# Editing a nanobody against a Flavobacteriaceae lipocalin-like protein

The nanobody covers a stretch of β-sheet on a lipocalin-like protein from Flavobacteriaceae, where aromatic and aliphatic side chains lie beside loops rich in glycine and acidic residues. All structures and binding effects described here are computed rather than measured.

Target sequence: MKILGLNFFLGLTMAMAIQSCDNDDDGKGQENDITGQWHLYQRFDGDGIDPVDNGKTLTFTEENNFIDSFLPDCQGTFSMDNDTITIDMPCKDEPIQYVFSFEEMNLILVELPSTCDEGCYDIYKKK

Starting nanobody: EVQLVESGGGVVQPGGSLRLSCVASRIDVSKKVMAWYRQTPGNQRDWLATIFVGGFKQYADSVKGRFTVSRDNAKNTVYLQMNSLRPEDTALYYCRDLKNDYWGQGTLVTVSS

Here is the predicted structure of the unmutated complex.
């Protein structure tokens, strides 16, 4: 009587609790998480993907601060609405807007309004 | 190997509509930036439309308002809905996986009276 009850309880509680933990965060954290440092390393120019030499790094902090490595004295802030990032920088007269998405583990940014008639976009990798 | 297979081309009168399909194998179109192009004889391929992973879409000025790109992730298929077709839309139409530079074989659209 007592032996069967203990083995069943041990097997039930330990297996289910362990399998519901932790390891699920990796994919989800990267899917919509722009926090961190992103290095511009490729650009689609309307025809093909070309490398970017000495590309800038964009930093998005957990406190909603924004840093462009090419504008080190102009720290800004950002906000997000669905797939759009709006960046306010004190050295710019107007906010900057991007539509963002992820392809594989790369951050894709499309500047709005588009400055390219051929569907151009920038490709960033996580630092 | 990756394959992109376009279909739905044909002969249509001016003002008509067609829907092109691009069925993919061995890639997941829901996780790729996909695009449509067209080519007339003796010319380079012209970009028409792009659909991004999140569903954002861009169009060339020549087709904006007439063409719509979309996808059905369950069928692993990208579509180009073409409305108000004109004789200058006569071309071979291709879909493309932009990052990996995979192309289909094309489907012919002929717009003539």
């Amino acid at each position: 009587m007592k032996i069967l009850g203990l083995n069943f309880f041990l097997g039930l509680t330990m297996a289910m609790a362990i399998q519901s933990c932790d390891n699920d965060d990796d994919g989800k954290g990267q899917e919509n998480d722009i926090t961190g440092q992103w290095h511009l390393y490729q650009r689609f120019d309307g025809d093909g993907i070309d490398p970017v030499d000495n590309g800038k790094t964009l930093t998005f902090t957990e406190e909603n601060n924004f840093i462009d490595s090419f504008l080190p004295d102009c720290q800004g802030t950002f906000s997000m609405d669905n797939d759009t990032i709006t960046i306010d920088m004190p050295c710019k007269d107007e906010p900057i807007q991007y539509v963002f998405s992820f392809e594989e583990m790369n951050l894709i940014l499309v500047e709005l309004p588009s400055t390219c008639d051929e569907g151009c976009y920038d490709i960033y990798k996580k630092k | 190997e990756v394959q992109l297979v376009e279909s739905g081309g044909g002969v249509v009168q001016p003002g008509g509509s067609l829907r092109l399909s691009c069925v993919a194998s061995r890639i997941d179109v829901s996780k790729k930036v996909m695009a449509w192009y067209r080519q007339t004889p003796g010319n380079q391929r012209d970009w028409l439309a792009t659909i991004f992973v999140g569903g954002f879409k861009q169009y060339a000025d020549s087709v904006k308002g007439r063409f719509t790109v979309s996808r059905d992730n369950a069928k692993n298929t990208v579509y180009l809905q073409m409305n108000s077709l004109r004789p200058e839309d006569t071309a071979l139409y291709y879909c493309r996986d932009l990052k990996n530079d995979y192309w289909g074989q094309g489907t012919l659209v002929t717009v003539s009276s």

Numbering is sequential along each chain and follows no antibody scheme.

At the start, the binder's CDR1 lies against target Glu103 and Glu104, while CDR2 covers target Val99, Ile108, Val110 and Tyr121. CDR3 reaches target Phe44 and Asp47, and the binder's framework residues Tyr37 and Trp47 meet the loops. Each trial edits the parent, meaning the best design so far.

## Trial 1: p.Lys32Arg/p.Phe56Leu/p.Leu98Asn

Together, p.Lys32Arg/p.Phe56Leu/p.Leu98Asn are predicted to strengthen binding and are carried forward. In CDR1, Arg32 keeps the salt bridge to target Glu104, and in CDR3, Asn98 still rests on target Phe44. The smaller Leu56 in CDR2 holds target Val99 but gives up Val110, which binder Gln58 picks up. No single edit can take the credit.

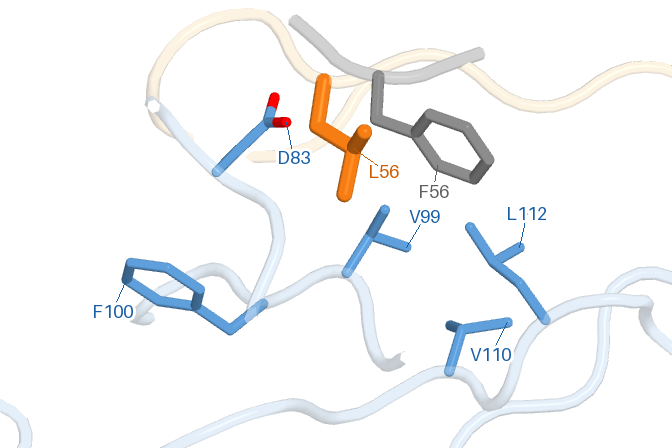
The p.Phe56Leu edit, with the old side chain gray, the new one orange, and target residues including Val99 and Val110 blue. Each close-up shows one of several predicted models, with close polar atoms joined by dashes; only those that persist from model to model count as bonds in the text.

## Trial 2: p.Val33Thr/p.Lys99Leu

The pair p.Val33Thr/p.Lys99Leu comes out ahead in the prediction and becomes the parent. In CDR1, Thr33 keeps the backbone hydrogen bond to target Glu103 and adds one from its hydroxyl. In CDR3, Leu99 trades lysine's salt bridge with target Glu104 for contact with Tyr121, staying against Ile49 and Glu103. Either the new hydrogen bond or the nonpolar packing could be responsible.

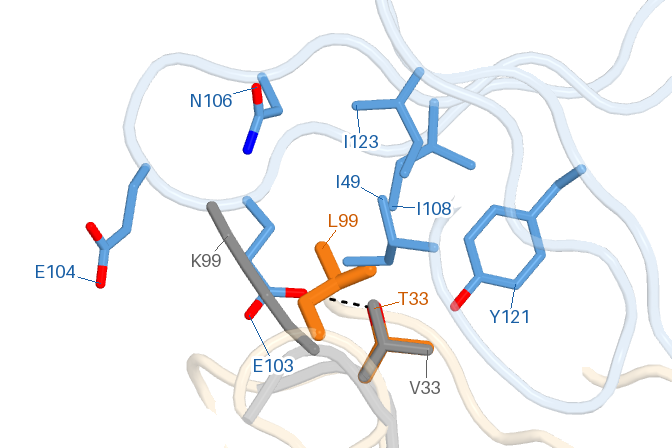
The p.Val33Thr/p.Lys99Leu edits with target Ile49, Glu103, Glu104 and Tyr121.

## Trial 3: p.Leu99Val

With p.Leu99Val, predicted affinity falls sharply, and the binder can no longer be placed reliably. Leucine spans target Ile49, Glu103 and Tyr121, and the shorter, β-branched valine probably cannot reach across them.

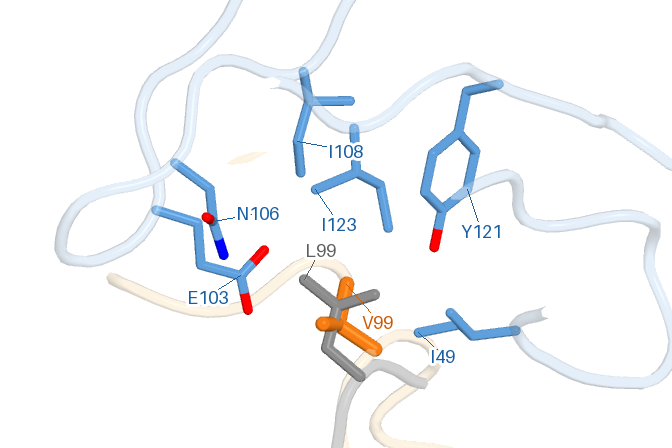
The p.Leu99Val edit near target Ile49, Glu103 and Tyr121.

## Trial 4: p.Asn98Val

The edit p.Asn98Val is predicted to be strongly deleterious and leaves no trustworthy pose. The parent's Asn98 lies on target Phe44 and hydrogen-bonds to Tyr121. Valine cannot make that bond, but neither could the starting leucine, so its branched shape may also matter.

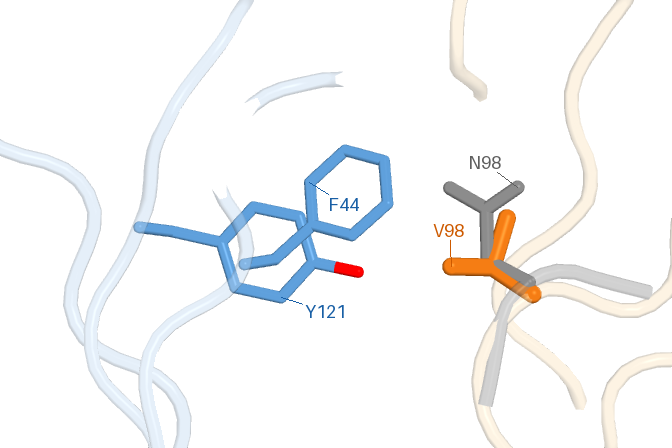
The p.Asn98Val edit beside target Phe44 and Tyr121.

## Trial 5: p.Arg96Thr

In CDR3, p.Arg96Thr is predicted to weaken binding greatly. Arginine leans on target Phe44 and hydrogen-bonds to the Asp47 backbone, whereas threonine finds no lasting partner. Binder Tyr37 also loses its bond to the backbone of target Gly46, suggesting that the long arginine helps hold this loop against the framework.

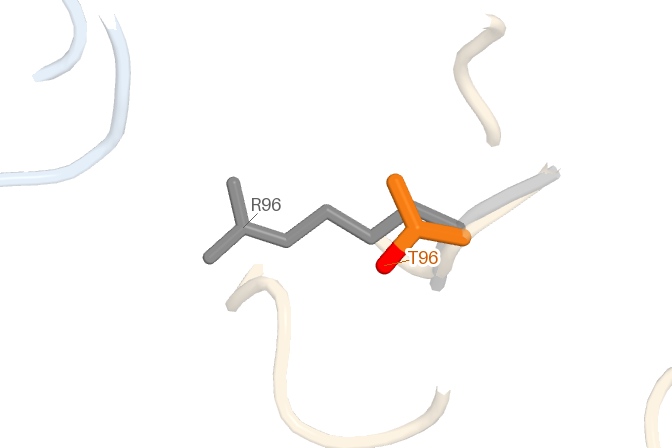
The p.Arg96Thr edit, with the old binder laid onto the new pose and no target residue close enough to draw.

## Trial 6: p.Thr33Ser/p.Leu56Asp/p.Tyr59Ile

The predicted effect of p.Thr33Ser/p.Leu56Asp/p.Tyr59Ile is strongly negative, and the binder's placement becomes uncertain. In the parent, Thr33 bonds to target Glu103, Leu56 touches target Val99, and Tyr59 only grazes target Asp117. A carboxylate facing a nonpolar patch on an acidic protein is a plausible cause, though the edits are not separated.

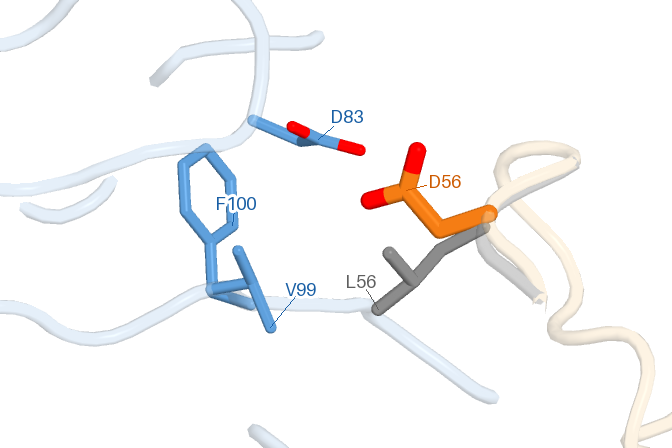
The p.Leu56Asp edit near target Asp83, Val99 and Phe100, with the variant laid onto the parent's pose.

## Trial 7: p.Phe52Leu

The CDR2 edit p.Phe52Leu comes out far behind in the prediction. Leucine still meets target Ile108 and Tyr121 but loses Ser101. The pose shifts, costing framework contacts with target Gly46, Asp117 and Gly119. The broad, flat ring may set how the whole nanobody sits on the sheet.

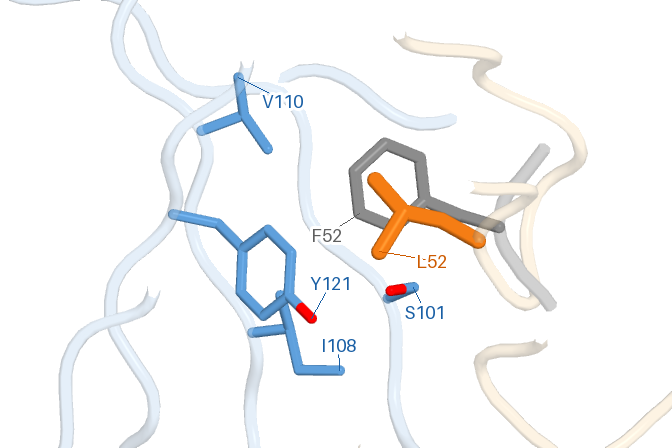
The p.Phe52Leu edit with target Ser101, Ile108, Val110 and Tyr121.

## Trial 8: p.Leu56Tyr

Predicted affinity rises with p.Leu56Tyr, which joins the parent. Where leucine reaches only target Val99, tyrosine extends over Val110 and Leu112 as well. Binder Phe52 exchanges target Ser101 for Val110, and binder Val53 loses its backbone bond to that serine. Wider coverage of the aliphatic patch seems to outweigh these losses.

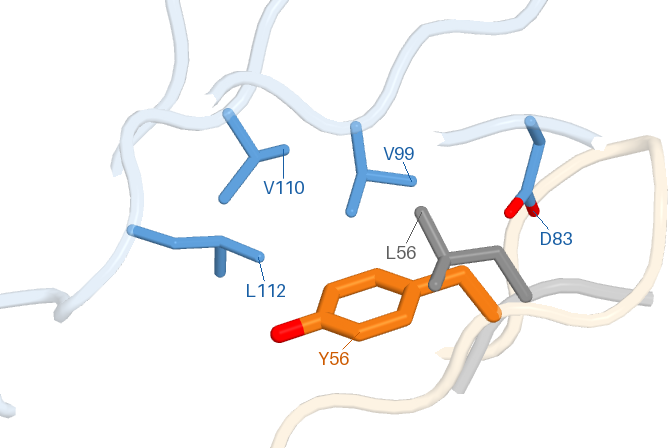
The p.Leu56Tyr edit with target Asp83, Val99, Val110 and Leu112.

## Trial 9: p.Tyr56Phe/p.Leu99Lys

Restoring two starting residues, p.Tyr56Phe/p.Leu99Lys is predicted to weaken binding markedly. Binder Phe56 touches only target Val99. Binder Lys99 regains the salt bridge to target Glu104 but leaves Glu103 and Tyr121. Charge pairing apparently does not repay the lost packing, although the cost cannot be divided between the edits.

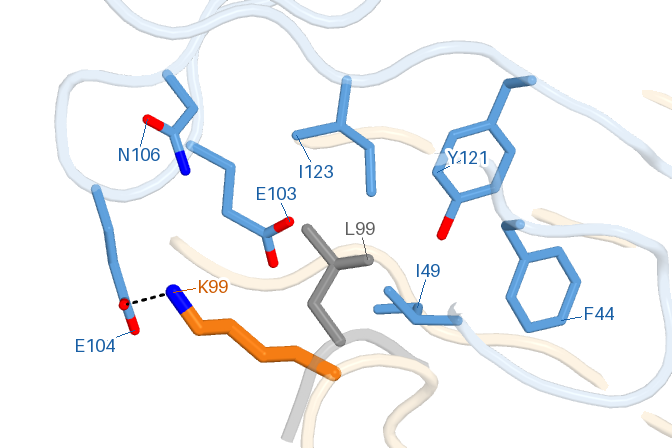
The p.Leu99Lys edit near target Ile49, Glu103, Glu104 and Tyr121.

## Trial 10: p.Phe52Leu/p.Arg96Pro

For p.Phe52Leu/p.Arg96Pro, the predicted effect is large and negative, and no dependable complex emerges. The binder gives up both the ring over target Ile108, Val110 and Tyr121 and the arginine that reaches target Phe44 and Asp47. Proline may also distort the CDR3 backbone.

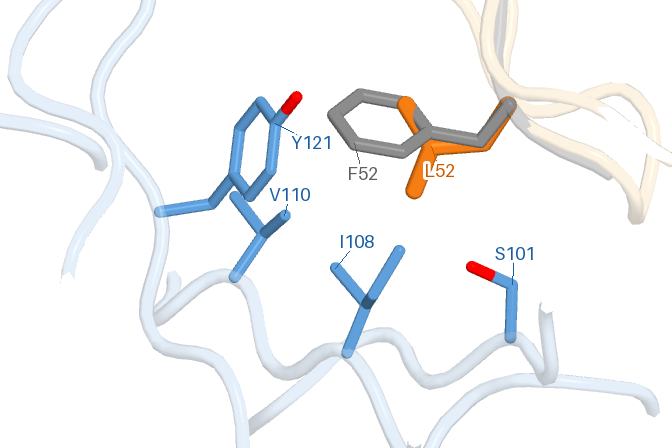
The p.Phe52Leu edit near target Ile108, Val110 and Tyr121, with the variant superposed on the parent's pose.

## Trial 11: p.Thr33Ser/p.Asn98Leu/p.Leu99Lys

The combination p.Thr33Ser/p.Asn98Leu/p.Leu99Lys is predicted to be highly deleterious. All three parent residues touch target Tyr121, Asn98 through a hydrogen bond, so the edits may dismantle the cluster around that ring. The variant's pose is too uncertain to confirm this.

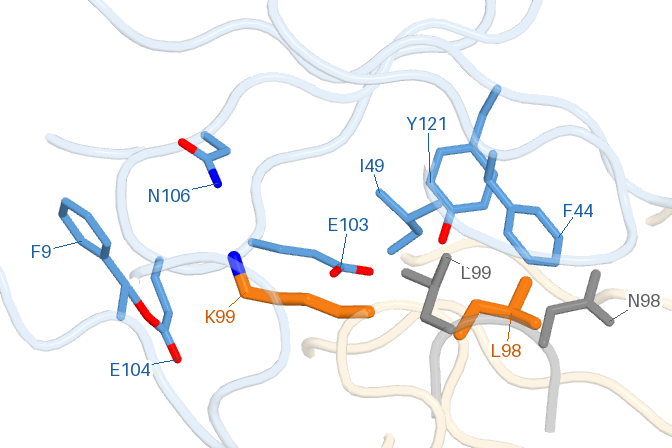
The p.Asn98Leu/p.Leu99Lys edits with target Phe44, Ile49, Glu103 and Tyr121.

## Trial 12: p.Thr33Ile/p.Val53Pro

The pair p.Thr33Ile/p.Val53Pro is predicted to be about neutral, so the parent stays. Binder Ile33 lacks the hydroxyl bond to target Glu103 but keeps the backbone bond and adds contact with Ile108. In CDR2, Pro53 settles against target Ser101, which valine only brushes. Added packing may offset the missing hydroxyl, as may a new bond from binder Asn100 to target Glu103.

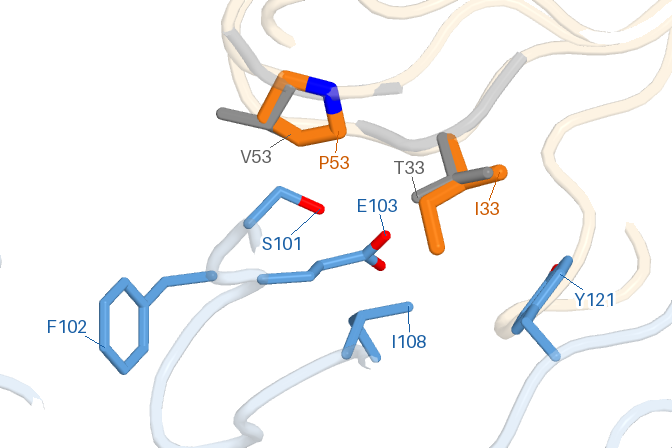
The p.Thr33Ile/p.Val53Pro edits beside target Ser101, Glu103, Ile108 and Tyr121.

## Trial 13: p.Arg96Ser

Predicted affinity falls steeply with p.Arg96Ser. Serine reaches neither target Phe44 nor Asp47 consistently, and binder Tyr37 again lets go of target Gly46. Like threonine, it seems too short, and new contacts elsewhere do not compensate.

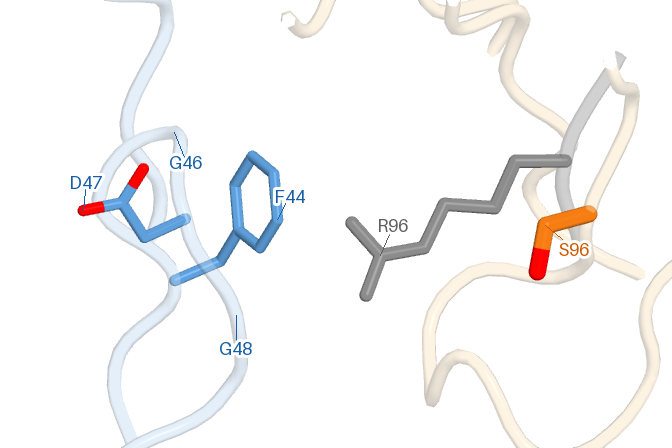
The p.Arg96Ser edit with target Phe44, Gly46, Asp47 and Gly48.

## Trial 14: p.Leu99Phe

The p.Leu99Phe variant comes out far behind in the prediction. Phenylalanine keeps leucine's contacts with target Ile49, Glu103 and Tyr121 and adds Ile108 and Ile123, so the contacts do not explain the result. The rigid ring may simply fit less comfortably.

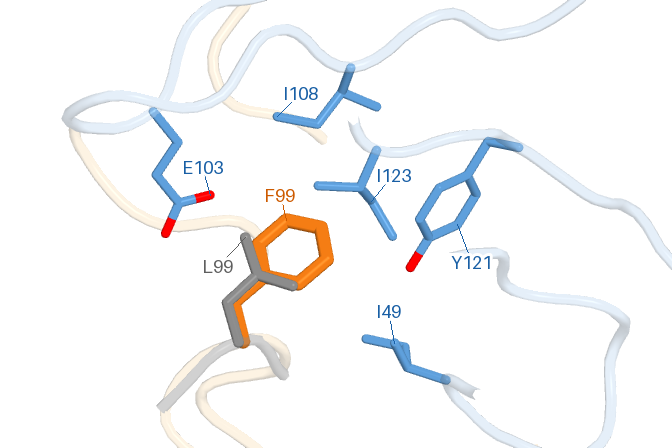
The p.Leu99Phe edit near target Ile49, Ile108, Tyr121 and Ile123, with the old binder laid onto the new pose.

## Trial 15: p.Val53Thr

With p.Val53Thr, predicted affinity is essentially unchanged, and the parent is retained. Valine only skims target Ser101 and Phe102, while the similarly sized threonine hydrogen-bonds to the Phe102 backbone. That bond may do little more than replace one with water.

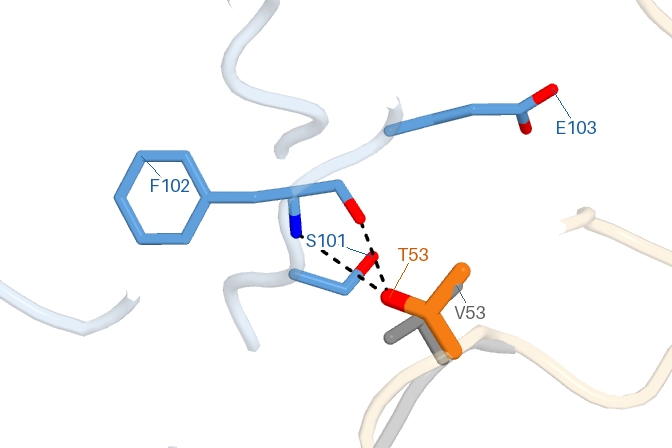
The p.Val53Thr edit beside target Ser101, Phe102 and Glu103.

## Trial 16: p.Thr33Val/p.Phe52Val/p.Leu99Lys

Together, p.Thr33Val/p.Phe52Val/p.Leu99Lys are predicted to weaken binding severely. Binder Val33 loses the hydroxyl bond to target Glu103, and binder Val52 falls short of target Ile108, Val110 and Tyr121. Binder Lys99 also leaves that tyrosine. Lost packing on the sheet is the likely cost, despite a regained salt bridge between binder Arg32 and target Glu104.

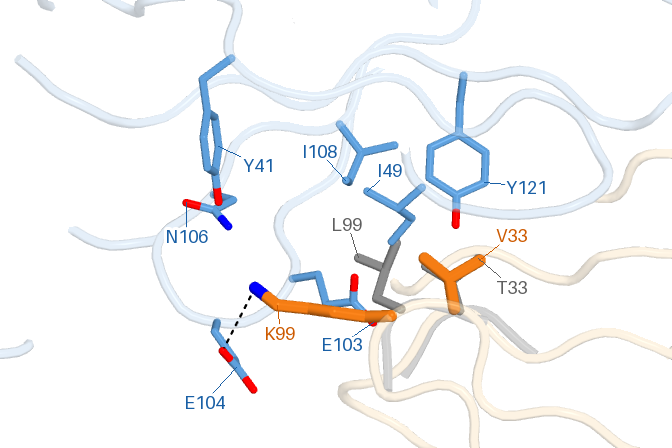
The p.Thr33Val/p.Leu99Lys edits with target Ile49, Glu103, Glu104 and Tyr121.

## Trial 17: p.Thr33Ile/p.Arg96Met/p.Leu99Met

The predicted effect of p.Thr33Ile/p.Arg96Met/p.Leu99Met is strongly negative. Binder Ile33 sits as in trial 12, and Met99 keeps leucine's partners while adding target Ile123. Binder Met96 makes no stable contact, and the bond from binder Tyr37 to target Gly46 disappears. This echoes the single edits of Arg96 and points to the missing arginine, though the other edits may contribute.

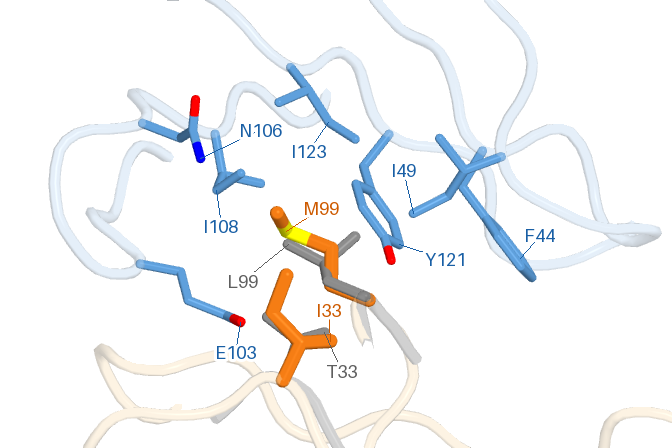
The p.Thr33Ile/p.Leu99Met edits near target Glu103, Ile108, Tyr121 and Ile123.

## The resulting design

The best design comes from trial 8 and carries p.Lys32Arg/p.Val33Thr/p.Phe56Tyr/p.Leu98Asn/p.Lys99Leu. It comes out far ahead of the starting nanobody in the prediction, with a confidently modelled interface.

Final sequence: EVQLVESGGGVVQPGGSLRLSCVASRIDVSKRTMAWYRQTPGNQRDWLATIFVGGYKQYADSVKGRFTVSRDNAKNTVYLQMNSLRPEDTALYYCRDNLNDYWGQGTLVTVSS

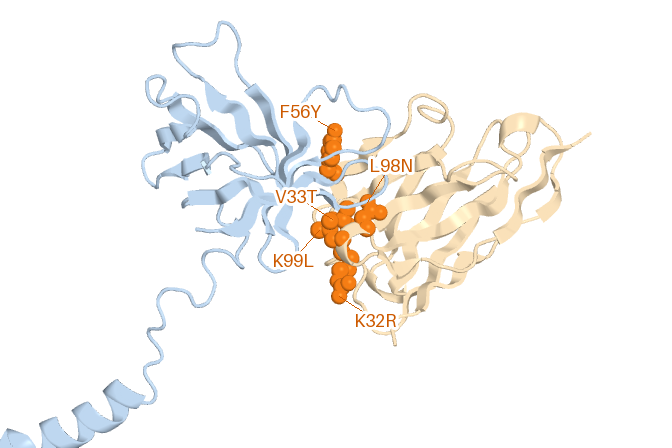
The whole final complex, with the target pale blue, the binder pale orange, and side chains that differ from the start as orange spheres.

## What this target wants from a binder

The predictions favor aromatic CDR2 side chains on the sheet: Phe52 over target Ile108, Val110 and Tyr121, and Tyr56 over target Val99, Val110 and Leu112. In CDR3 they favor Arg96, which combines reach with a hydrogen-bond donor for the target's Asp47 backbone, and the small, polar Asn98 against target Phe44 and Tyr121. Binder position 99 does best with leucine, since both valine and phenylalanine are predicted to bind far more weakly. Framework Tyr37 and Trp47 complete the modelled interface along the target's loops.

Binder positions 33 and 53 look more tolerant. Threonine or isoleucine at 33 preserves the backbone bond to target Glu103, and threonine at 53 makes little predicted difference.

The predictions argue against shrinking binder Phe52 or replacing Arg96 and, less directly, against aspartate at 56 or lysine at 99. Acidic as the target is, they favor well-fitted packing on its sheet over extra salt bridges to its Glu104.